The target was an ABM domain-containing protein from Alphaproteobacteria.

Target sequence: MYARIAEFQSTSKVNCDMIIAFFQNVMIPRNIKNGQLSCEVYRVSETTGFVISSFKNKADATKVMKIMADELNEVKGNTKIKLIEGERIFRIDQ

Starting minibinder sequence: DEDDDDVLERIFDILERAVDDEDDDNDEVRAVVDDIKMWLSIFYKAFKNNGVDPDELERRLLALLREFLDRIKDDLRRRFRRRRR

Here is the predicted structure of the unmutated complex.
């Protein structure tokens, strides 16, 4: 199991609302169809949030990143995106 | 042919009609409208690249526009009210 966390910070509330809608309506549905297992989006403030993505393995995460690279470059003018990713070491549930 | 330009132009026209003439010279309102237009162009490009046909593309862009205008309507109204004094 492999995860990617994307932190995003938009230049305005409008741009934050729009990038979340872009995630929801364009990127996430396409990424799920191309091997992403799940996606959760969290709003932190009017202009900031983060995305938690899960994959079976790193290869699938890399494939999905390649698919969305051009779109990420297009939104960088109004939103800063920072990525952290890694293998799951363990999982503990209630 | 005309499908690409006509779809986005119709959506932009609807957005511009949602802005009152008095509010059109408000720099804050204009900046919001310009940002929405930029995003509608980004969505249009992404949907088109994913093979969405023109009628479905227009329907999706209209739904997004209505949702975004509803979400920010209070903020636009408060800015309009302050500017009218």
């Amino acid at each position: 199991m492999y995860a990617r966390i994307a932190e995003f910070q938009s230049t305005s509330k409008v741009n934050c609302d729009m990038i979340i809608a872009f995630f929801q309506n364009v990127m996430i549905p396409r990424n799920i169809k191309n091997g992403q297992l799940s996606c959760e989006v969290y709003r932190v403030s009017e202009t900031t949030g983060f995305v938690i993505s899960s994959f079976k393995n790193k290869a699938d995460a890399t494939k999905v990143m390649k698919i969305m690279a051009d779109e990420l470059n297009e939104v960088k003018g109004n939103t800063k995106i920072k990525l952290i990713e890694g293998e799951r070491i363990f999982r503990i549930d209630q | 042919d005309e499908d690409d330009d006509d779809v986005l132009e119709r959506i932009f026209d609807i957005l511009e009609r949602a802005v009152d003439d008095e509010d059109d010279d408000n720099d804050e309102v204009r900046a919001v409208v310009d940002d929405i237009k930029m995003w509608l162009s980004i969505f249009y490009k992404a949907f088109k690249n994913n093979g969405v046909d023109p009628d479905e593309l227009e329907r999706r862009l209209l739904a997004l526009l209505r949702e975004f205008l509803d979400r920010i309507k209070d903020d636009l109204r408060r800015r309009f009210r302050r500017r009218r004094r």

All structures and binding effects described here came from computation rather than measurement.

The first variant combined p.Asn49Arg in binder helix 2 with p.Leu64His in helix 3. Asn49 had no consistent partner, and Leu64 grazed target Asn25. The pair was predicted to be neutral and was not retained. Arg49 formed salt bridges with target Glu71 and Glu74, His64 rested against target Asn25, and binder Asp75 paired with target Lys13 while nearing the like-charged Asp17. Gains and costs may have cancelled.

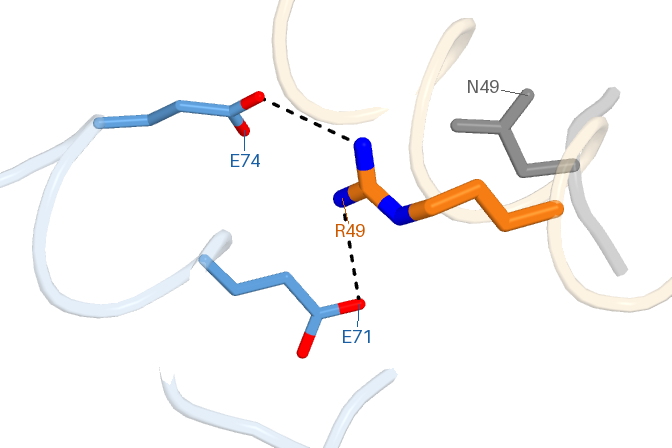
The p.Asn49Arg site, with the old side chain gray, the new one orange, and target Glu71 and Glu74 blue. Dashes in these pictures mark polar contacts in a single prediction; only those that persist from model to model count as bonds in the text.

In helix 2, p.Asp35Glu lengthened a residue touching target Asn15, while p.Phe43Glu replaced a ring lying against target Ala21, Phe22 and Val26. A much weaker binder was expected. The complex could not be modelled with confidence, perhaps because a carboxylate suited that nonpolar patch poorly, although neither mutation was tested alone.

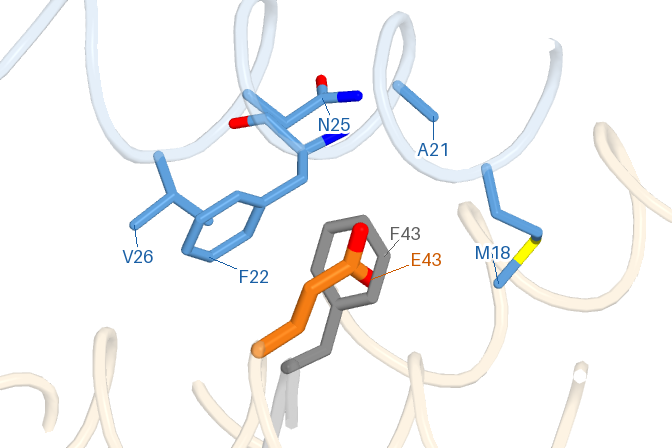
Binder p.Phe43Glu with target Ala21, Phe22 and Val26.

Next, p.Asp35Ala alone shortened the side chain beside target Asn15. This was predicted to be neutral, leaving the parent sequence unchanged. Ala35 only brushed target Val14 and Asn15, suggesting that the aspartate had contributed little.

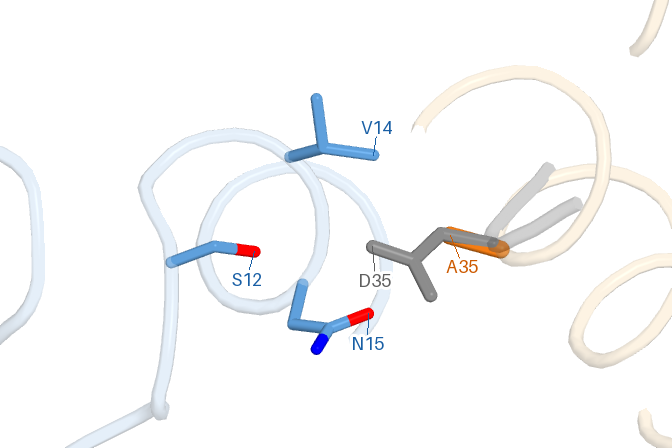
Binder p.Asp35Ala with target Ser12, Val14 and Asn15.

Two helix 2 mutations, p.Ile42Arg and p.Asn50Glu, came together. Ile42 had contacted target Phe22, and Asn50 had skimmed target Val26 and Arg30. The variant was expected to be a stronger binder and became the parent sequence. Arg42 lay along target Phe22 and Val75 and hydrogen-bonded to the Glu74 backbone. Glu50 hardly reached target Val26, and binder Met38 and Trp39 lost contact with target Asn78. Arginine's nonpolar stem and polar tip offered a plausible explanation, but its share was not isolated.

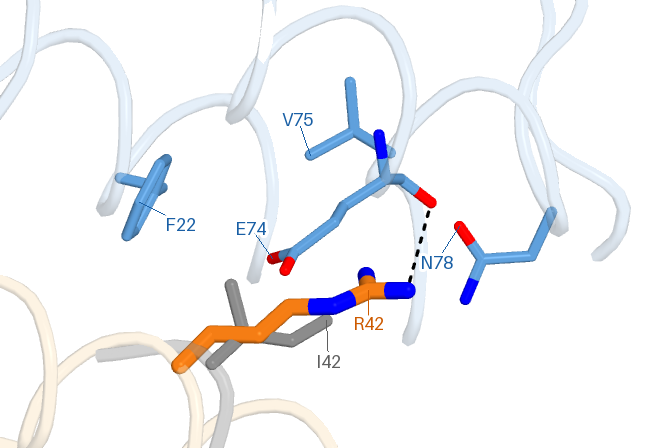
Binder p.Ile42Arg among target Phe22, Glu74, Val75 and Asn78.

In this parent sequence, Asp35 hydrogen-bonded to target Asn15, and Leu64 lightly touched target Ala21 and Asn25. Combining p.Asp35Met with p.Leu64His was predicted to be deleterious. Met35 met target Val14 and Asn15, His64 met target Asn25, and binder Met38 and Trp39 gained packing against target Asn78 and Asn15, respectively. These additions apparently failed to offset the lost hydrogen bond or the polarity of histidine.

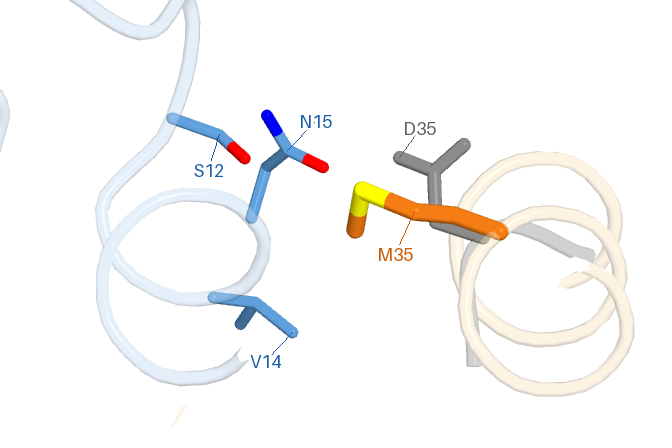
Binder p.Asp35Met beside target Ser12, Val14 and Asn15.

The mutation p.Trp39Tyr altered a helix 2 residue that hydrogen-bonded to target Asn15 and nestled among Met18, Ile19, Phe22 and Val75. It was predicted to be strongly deleterious. Of those partners, Tyr39 kept only Met18 and Ile19, although binder Arg42 gained packing against target Glu74. The smaller ring probably could not span the site as the indole had.

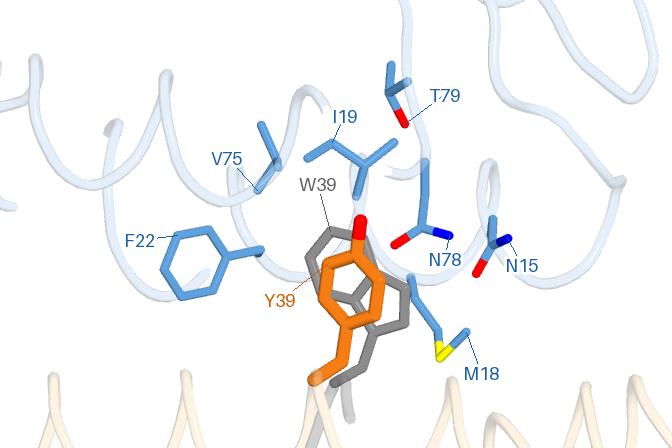
Binder p.Trp39Tyr with target Asn15, Met18, Ile19, Phe22 and Val75.

On its own, p.Leu64His replaced the leucine at the edge of target Ala21 and Asn25. The result was expected to be a weaker binder. Histidine settled against Asn25, but may have been too polar for the site. This mutation could thus have accounted for the earlier loss alongside p.Asp35Met.

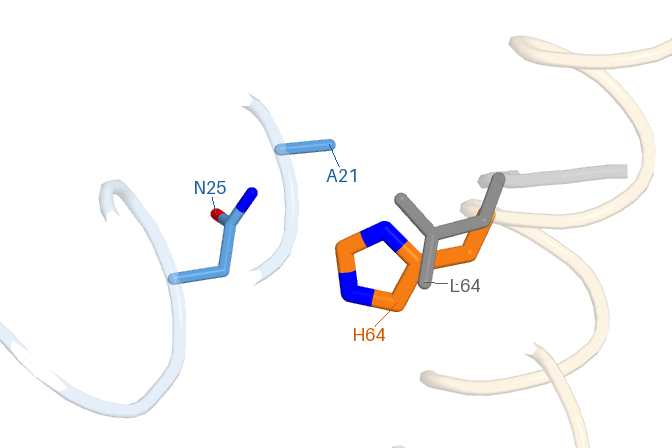
Binder p.Leu64His beside target Ala21 and Asn25.

Another variant joined p.Ile36Val, at a helix 2 contact with target Met18, to p.Trp39Phe, at the indole spanning target Asn15 to Val75. Together they were predicted to be highly deleterious. Val36 scarcely reached target Val14 and Met18. Phe39 touched target Asn15, Met18, Ile19 and Asn78, but lacked the hydrogen bond and the Phe22 and Val75 contacts. This again suggested a need for tryptophan, though the shorter valine may also have mattered.

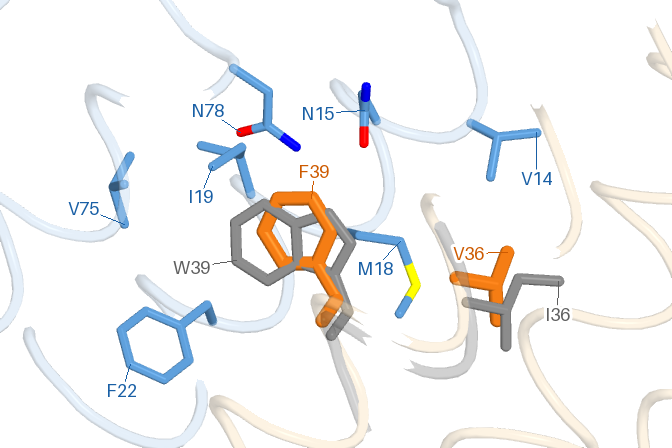
Binder p.Trp39Phe and p.Ile36Val with target Val14, Asn15, Met18, Ile19 and Phe22.

Farther along helix 2, p.Phe47Met and p.Glu50Leu changed residues that touched target Val26, the former fully and the latter faintly. This variant was expected to be a far weaker binder. Met47 still met Val26, and Leu50 reached target Arg30, so the contacts did not explain the loss.

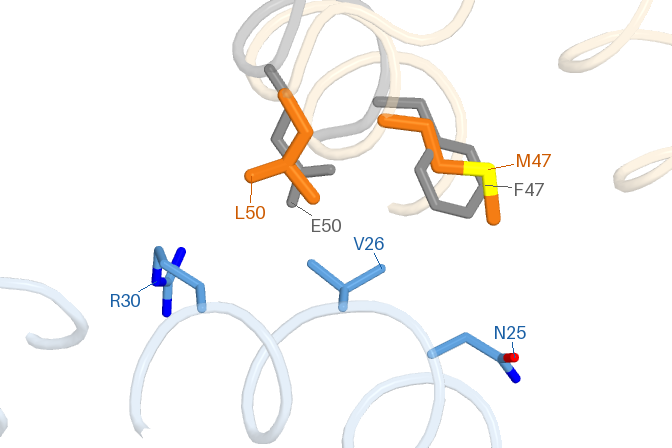
Binder p.Phe47Met and p.Glu50Leu with target Asn25, Val26 and Arg30.

In helix 3, p.Arg71Ile removed an arginine that lay against target Asp17 and formed a salt bridge with it. The mutation was predicted to be neutral and was not kept. Ile71 preserved the packing, while binder Arg78 approached the like-charged target Lys13. The salt bridge appeared dispensable.

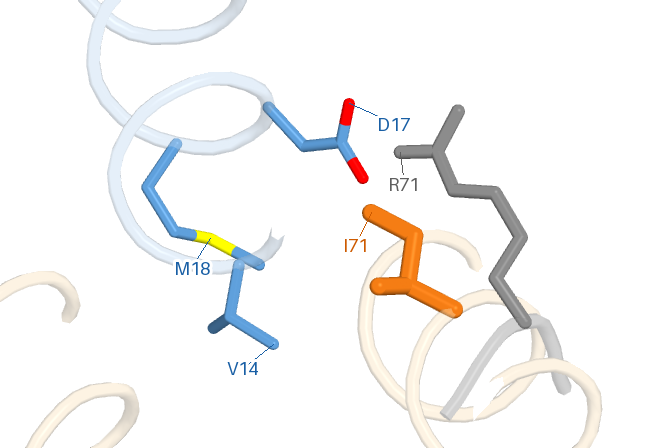
Binder p.Arg71Ile near target Val14, Asp17 and Met18.

The mutation p.Asp35Met returned with p.Phe43Ala, replacing both the hydrogen-bond partner of target Asn15 and the ring against target Ala21, Phe22 and Val26. Predicted to be beneficial, the pair entered the parent sequence. Met35 contacted target Val14, Asn15 and Met18, whereas Ala43 kept only target Phe22. Binder Glu50 and Leu64 gained packing against target Arg30 and Asn25, respectively, and binder Ala46 left target Val26. Binder Arg71 exchanged its salt bridge for a hydrogen bond to target Gln24. Removing the ring may have let the helices settle differently while methionine extended the nonpolar contact, but neither mutation could be credited alone.

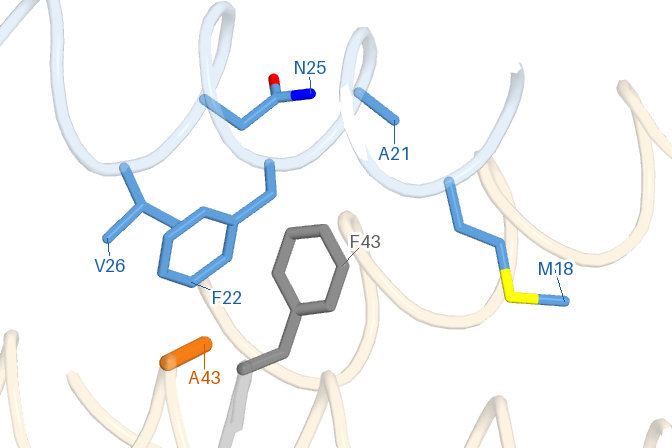
Binder p.Phe43Ala opposite target Ala21, Phe22 and Val26.

Binder Glu50 now touched target Arg30 and formed a salt bridge with Lys33, while binder Leu64 sat against target Ala21 and Asn25. With p.Glu50Asp and p.Leu64Phe, a weaker binder was expected. Asp50 had no lasting contact, and Phe64 reached target Ala21, Phe22 and Val26. Binder Glu67 gained a hydrogen bond to target Asn25, but binder Val32 and Arg71 lost packing against target Val14 and Asp17. The acid may have been too short, or the ring too bulky.

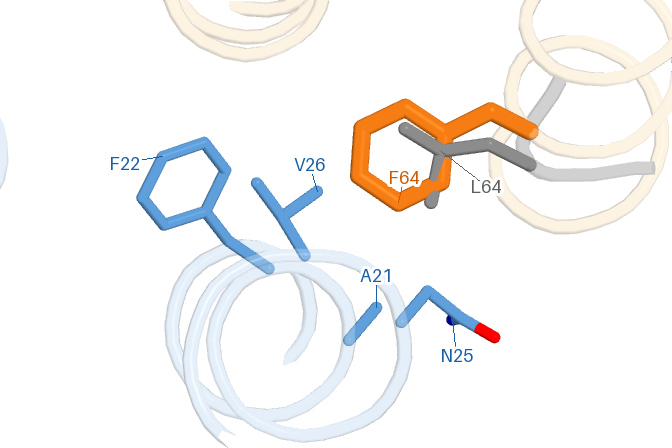
Binder p.Leu64Phe with target Ala21, Phe22, Asn25 and Val26.

The mutations p.Lys45Arg and p.Ile72Val affected a helix 2 salt bridge to target Glu74 and a helix 3 contact with target Val14. Their joint effect was predicted to be neutral, and the parent sequence stood. Both interactions survived, presumably because each side chain kept its chemical character.

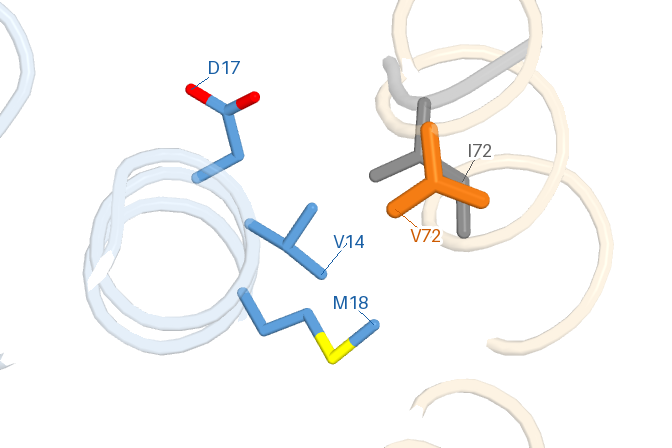
Binder p.Ile72Val near target Val14, Asp17 and Met18.

Then p.Ala46Tyr enlarged a helix 2 residue touching target Glu71, while p.Glu67Gln removed a helix 3 charge at the fringe of target Ala21, Gln24 and Asn25. The combination was predicted to be strongly deleterious. Tyr46 contacted target Val26, Met27, Arg30 and Glu71, and Gln67 remained peripheral. The ring may have crowded the interface, although a cost from losing the charge could not be excluded.

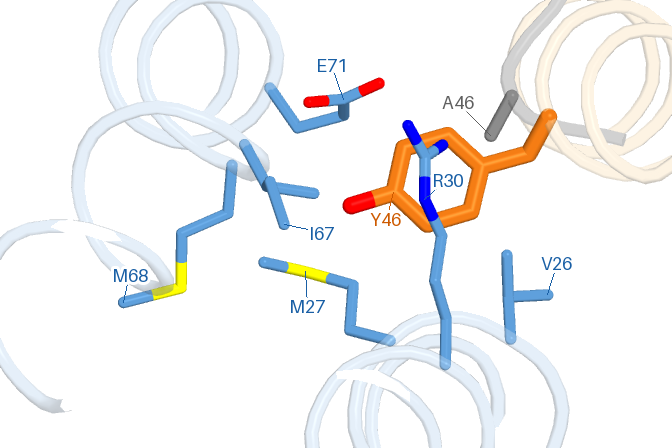
Binder p.Ala46Tyr among target Val26, Met27, Arg30 and Glu71.

The single mutation p.Leu64His was repeated, now that the leucine rested fully against target Ala21 and Asn25. A much weaker binder was expected. No reliable binding arrangement emerged, suggesting that the closer fit had made this position less tolerant of histidine.

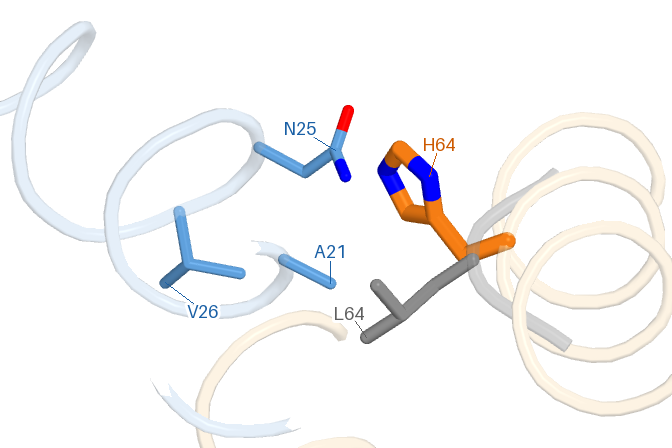
Binder p.Leu64His with target Ala21, Asn25 and Val26.

The same leucine was changed by p.Leu64Tyr, together with p.Met38Arg at a helix 2 residue that grazed target Asn78. This pair was predicted to be severely deleterious. Tyr64 touched target Ala21 and Phe22 and hydrogen-bonded to the Met18 backbone, while Arg38 found no stable partner. Binder Val32 left target Val14, and binder Arg42 lost its bond to the target Glu74 backbone. As with phenylalanine, a large ring may have displaced distant contacts, though its effect was not isolated.

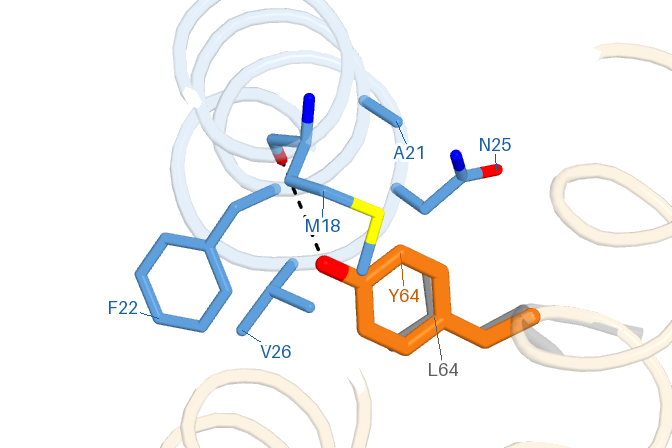
Binder p.Leu64Tyr with target Met18, Ala21 and Phe22.

In helix 2, p.Val32Leu enlarged a residue touching target Val14, and p.Glu50Leu replaced the partner of target Arg30 and Lys33. The variant was expected to be a weaker binder. The leucines maintained the Val14 and Arg30 contacts, but the Lys33 salt bridge disappeared. Losing an acid beside these basic residues was a plausible cause, as was extra bulk at binder position 32.

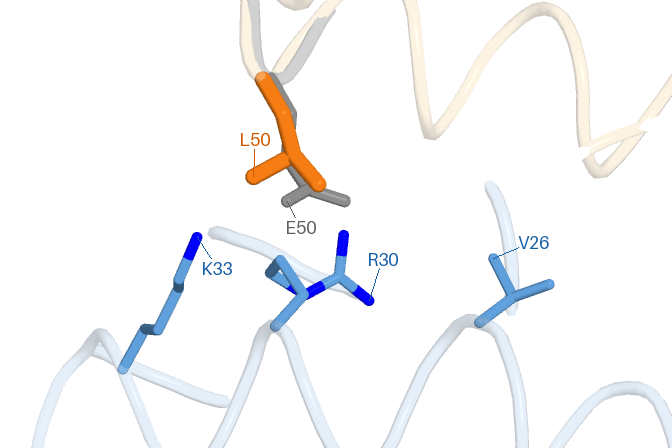
Binder p.Glu50Leu near target Val26, Arg30 and Lys33.

A further variant paired p.Phe47Tyr, which added a hydroxyl to the ring beside target Val26, with p.Leu64Lys, at the leucine against target Ala21 and Asn25. It was predicted to be strongly deleterious. The binder could not be placed on the target with any certainty, so no new contacts could be assigned. Burying a charge at position 64 may have been costly, though the hydroxyl could also have contributed.

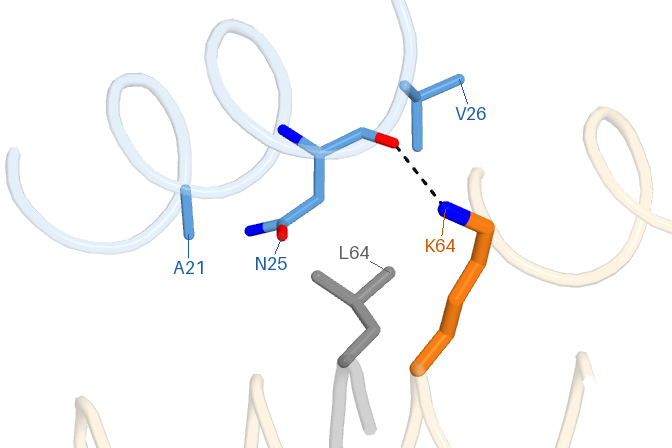
Binder p.Leu64Lys with target Ala21, Asn25 and Val26.

The mutation p.Asn49Arg was introduced alone, at an asparagine still lacking a regular target partner. It was predicted to be beneficial and was retained. Arg49 lay against target Asp70 and formed salt bridges with Asp70, Glu71 and Glu74, probably complementing this acidic cluster. In its earlier appearance, p.Leu64His or the different parent sequence may have masked the benefit.

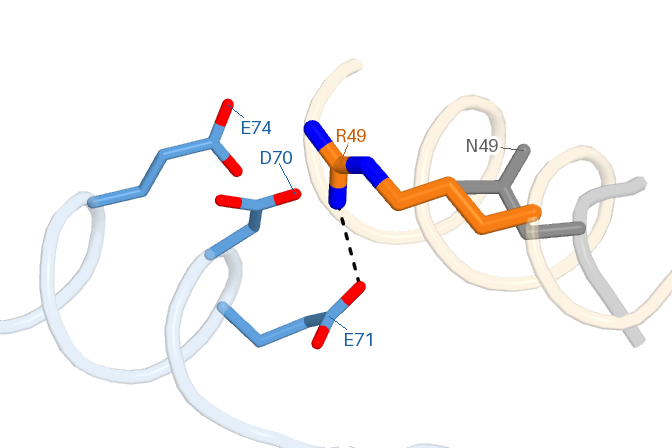
Binder p.Asn49Arg with target Asp70, Glu71 and Glu74.

The best design overall carried p.Asp35Met, p.Ile42Arg, p.Phe43Ala, p.Asn49Arg and p.Asn50Glu. Its interface was modelled with confidence, and it was expected to be a far stronger binder than the starting design.

Final minibinder sequence: DEDDDDVLERIFDILERAVDDEDDDNDEVRAVVDMIKMWLSRAYKAFKREGVDPDELERRLLALLREFLDRIKDDLRRRFRRRRR

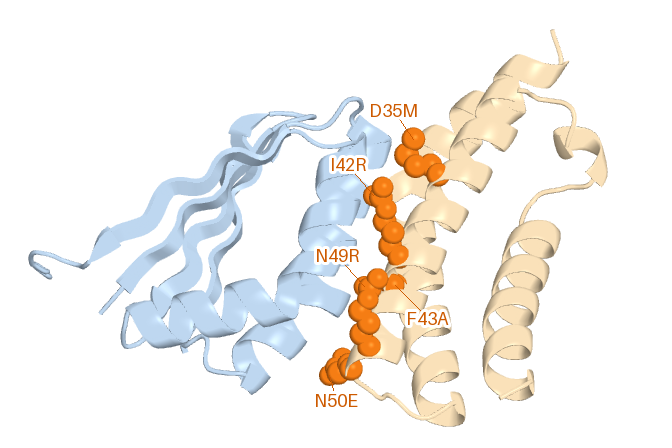
The whole final complex, with the target pale blue, the binder pale orange, and the side chains that differ from the start as orange spheres.

The predictions favored a largely nonpolar core, built from binder helices 2 and 3, over target Val14, Met18, Ile19, Ala21, Phe22 and Val26. Binder Trp39 was central, combining broad packing with a hydrogen bond to target Asn15, and Leu64 fared best as a medium-sized aliphatic residue. Binder Val32, Ile36, Phe47, Phe68 and Ile72 supplied the surrounding contacts. A flexible, nonpolar methionine at position 35 and a small alanine at 43 were favored as a pair.

Around that core, the predictions favored long side chains of complementary charge. The clearest case was binder Arg49 facing target Asp70, Glu71 and Glu74, with either lysine or arginine nearby at binder position 45. Binder Arg42, reaching from target Phe22 to the Glu74 backbone, was favored jointly with binder Glu50 beside target Arg30 and Lys33.

The changes most clearly disfavored, each tested alone, were tyrosine at binder position 39 and histidine at 64. Paired mutations also argued, less directly, against phenylalanine at 39, a charge at 43 or 64, a large ring at 46 or 64, replacing Phe47, and shortening or neutralizing Glu50. Several of those variants gained contacts and were still expected to bind more weakly, so matching the size and polarity of each site appeared to matter more than touching more of the target.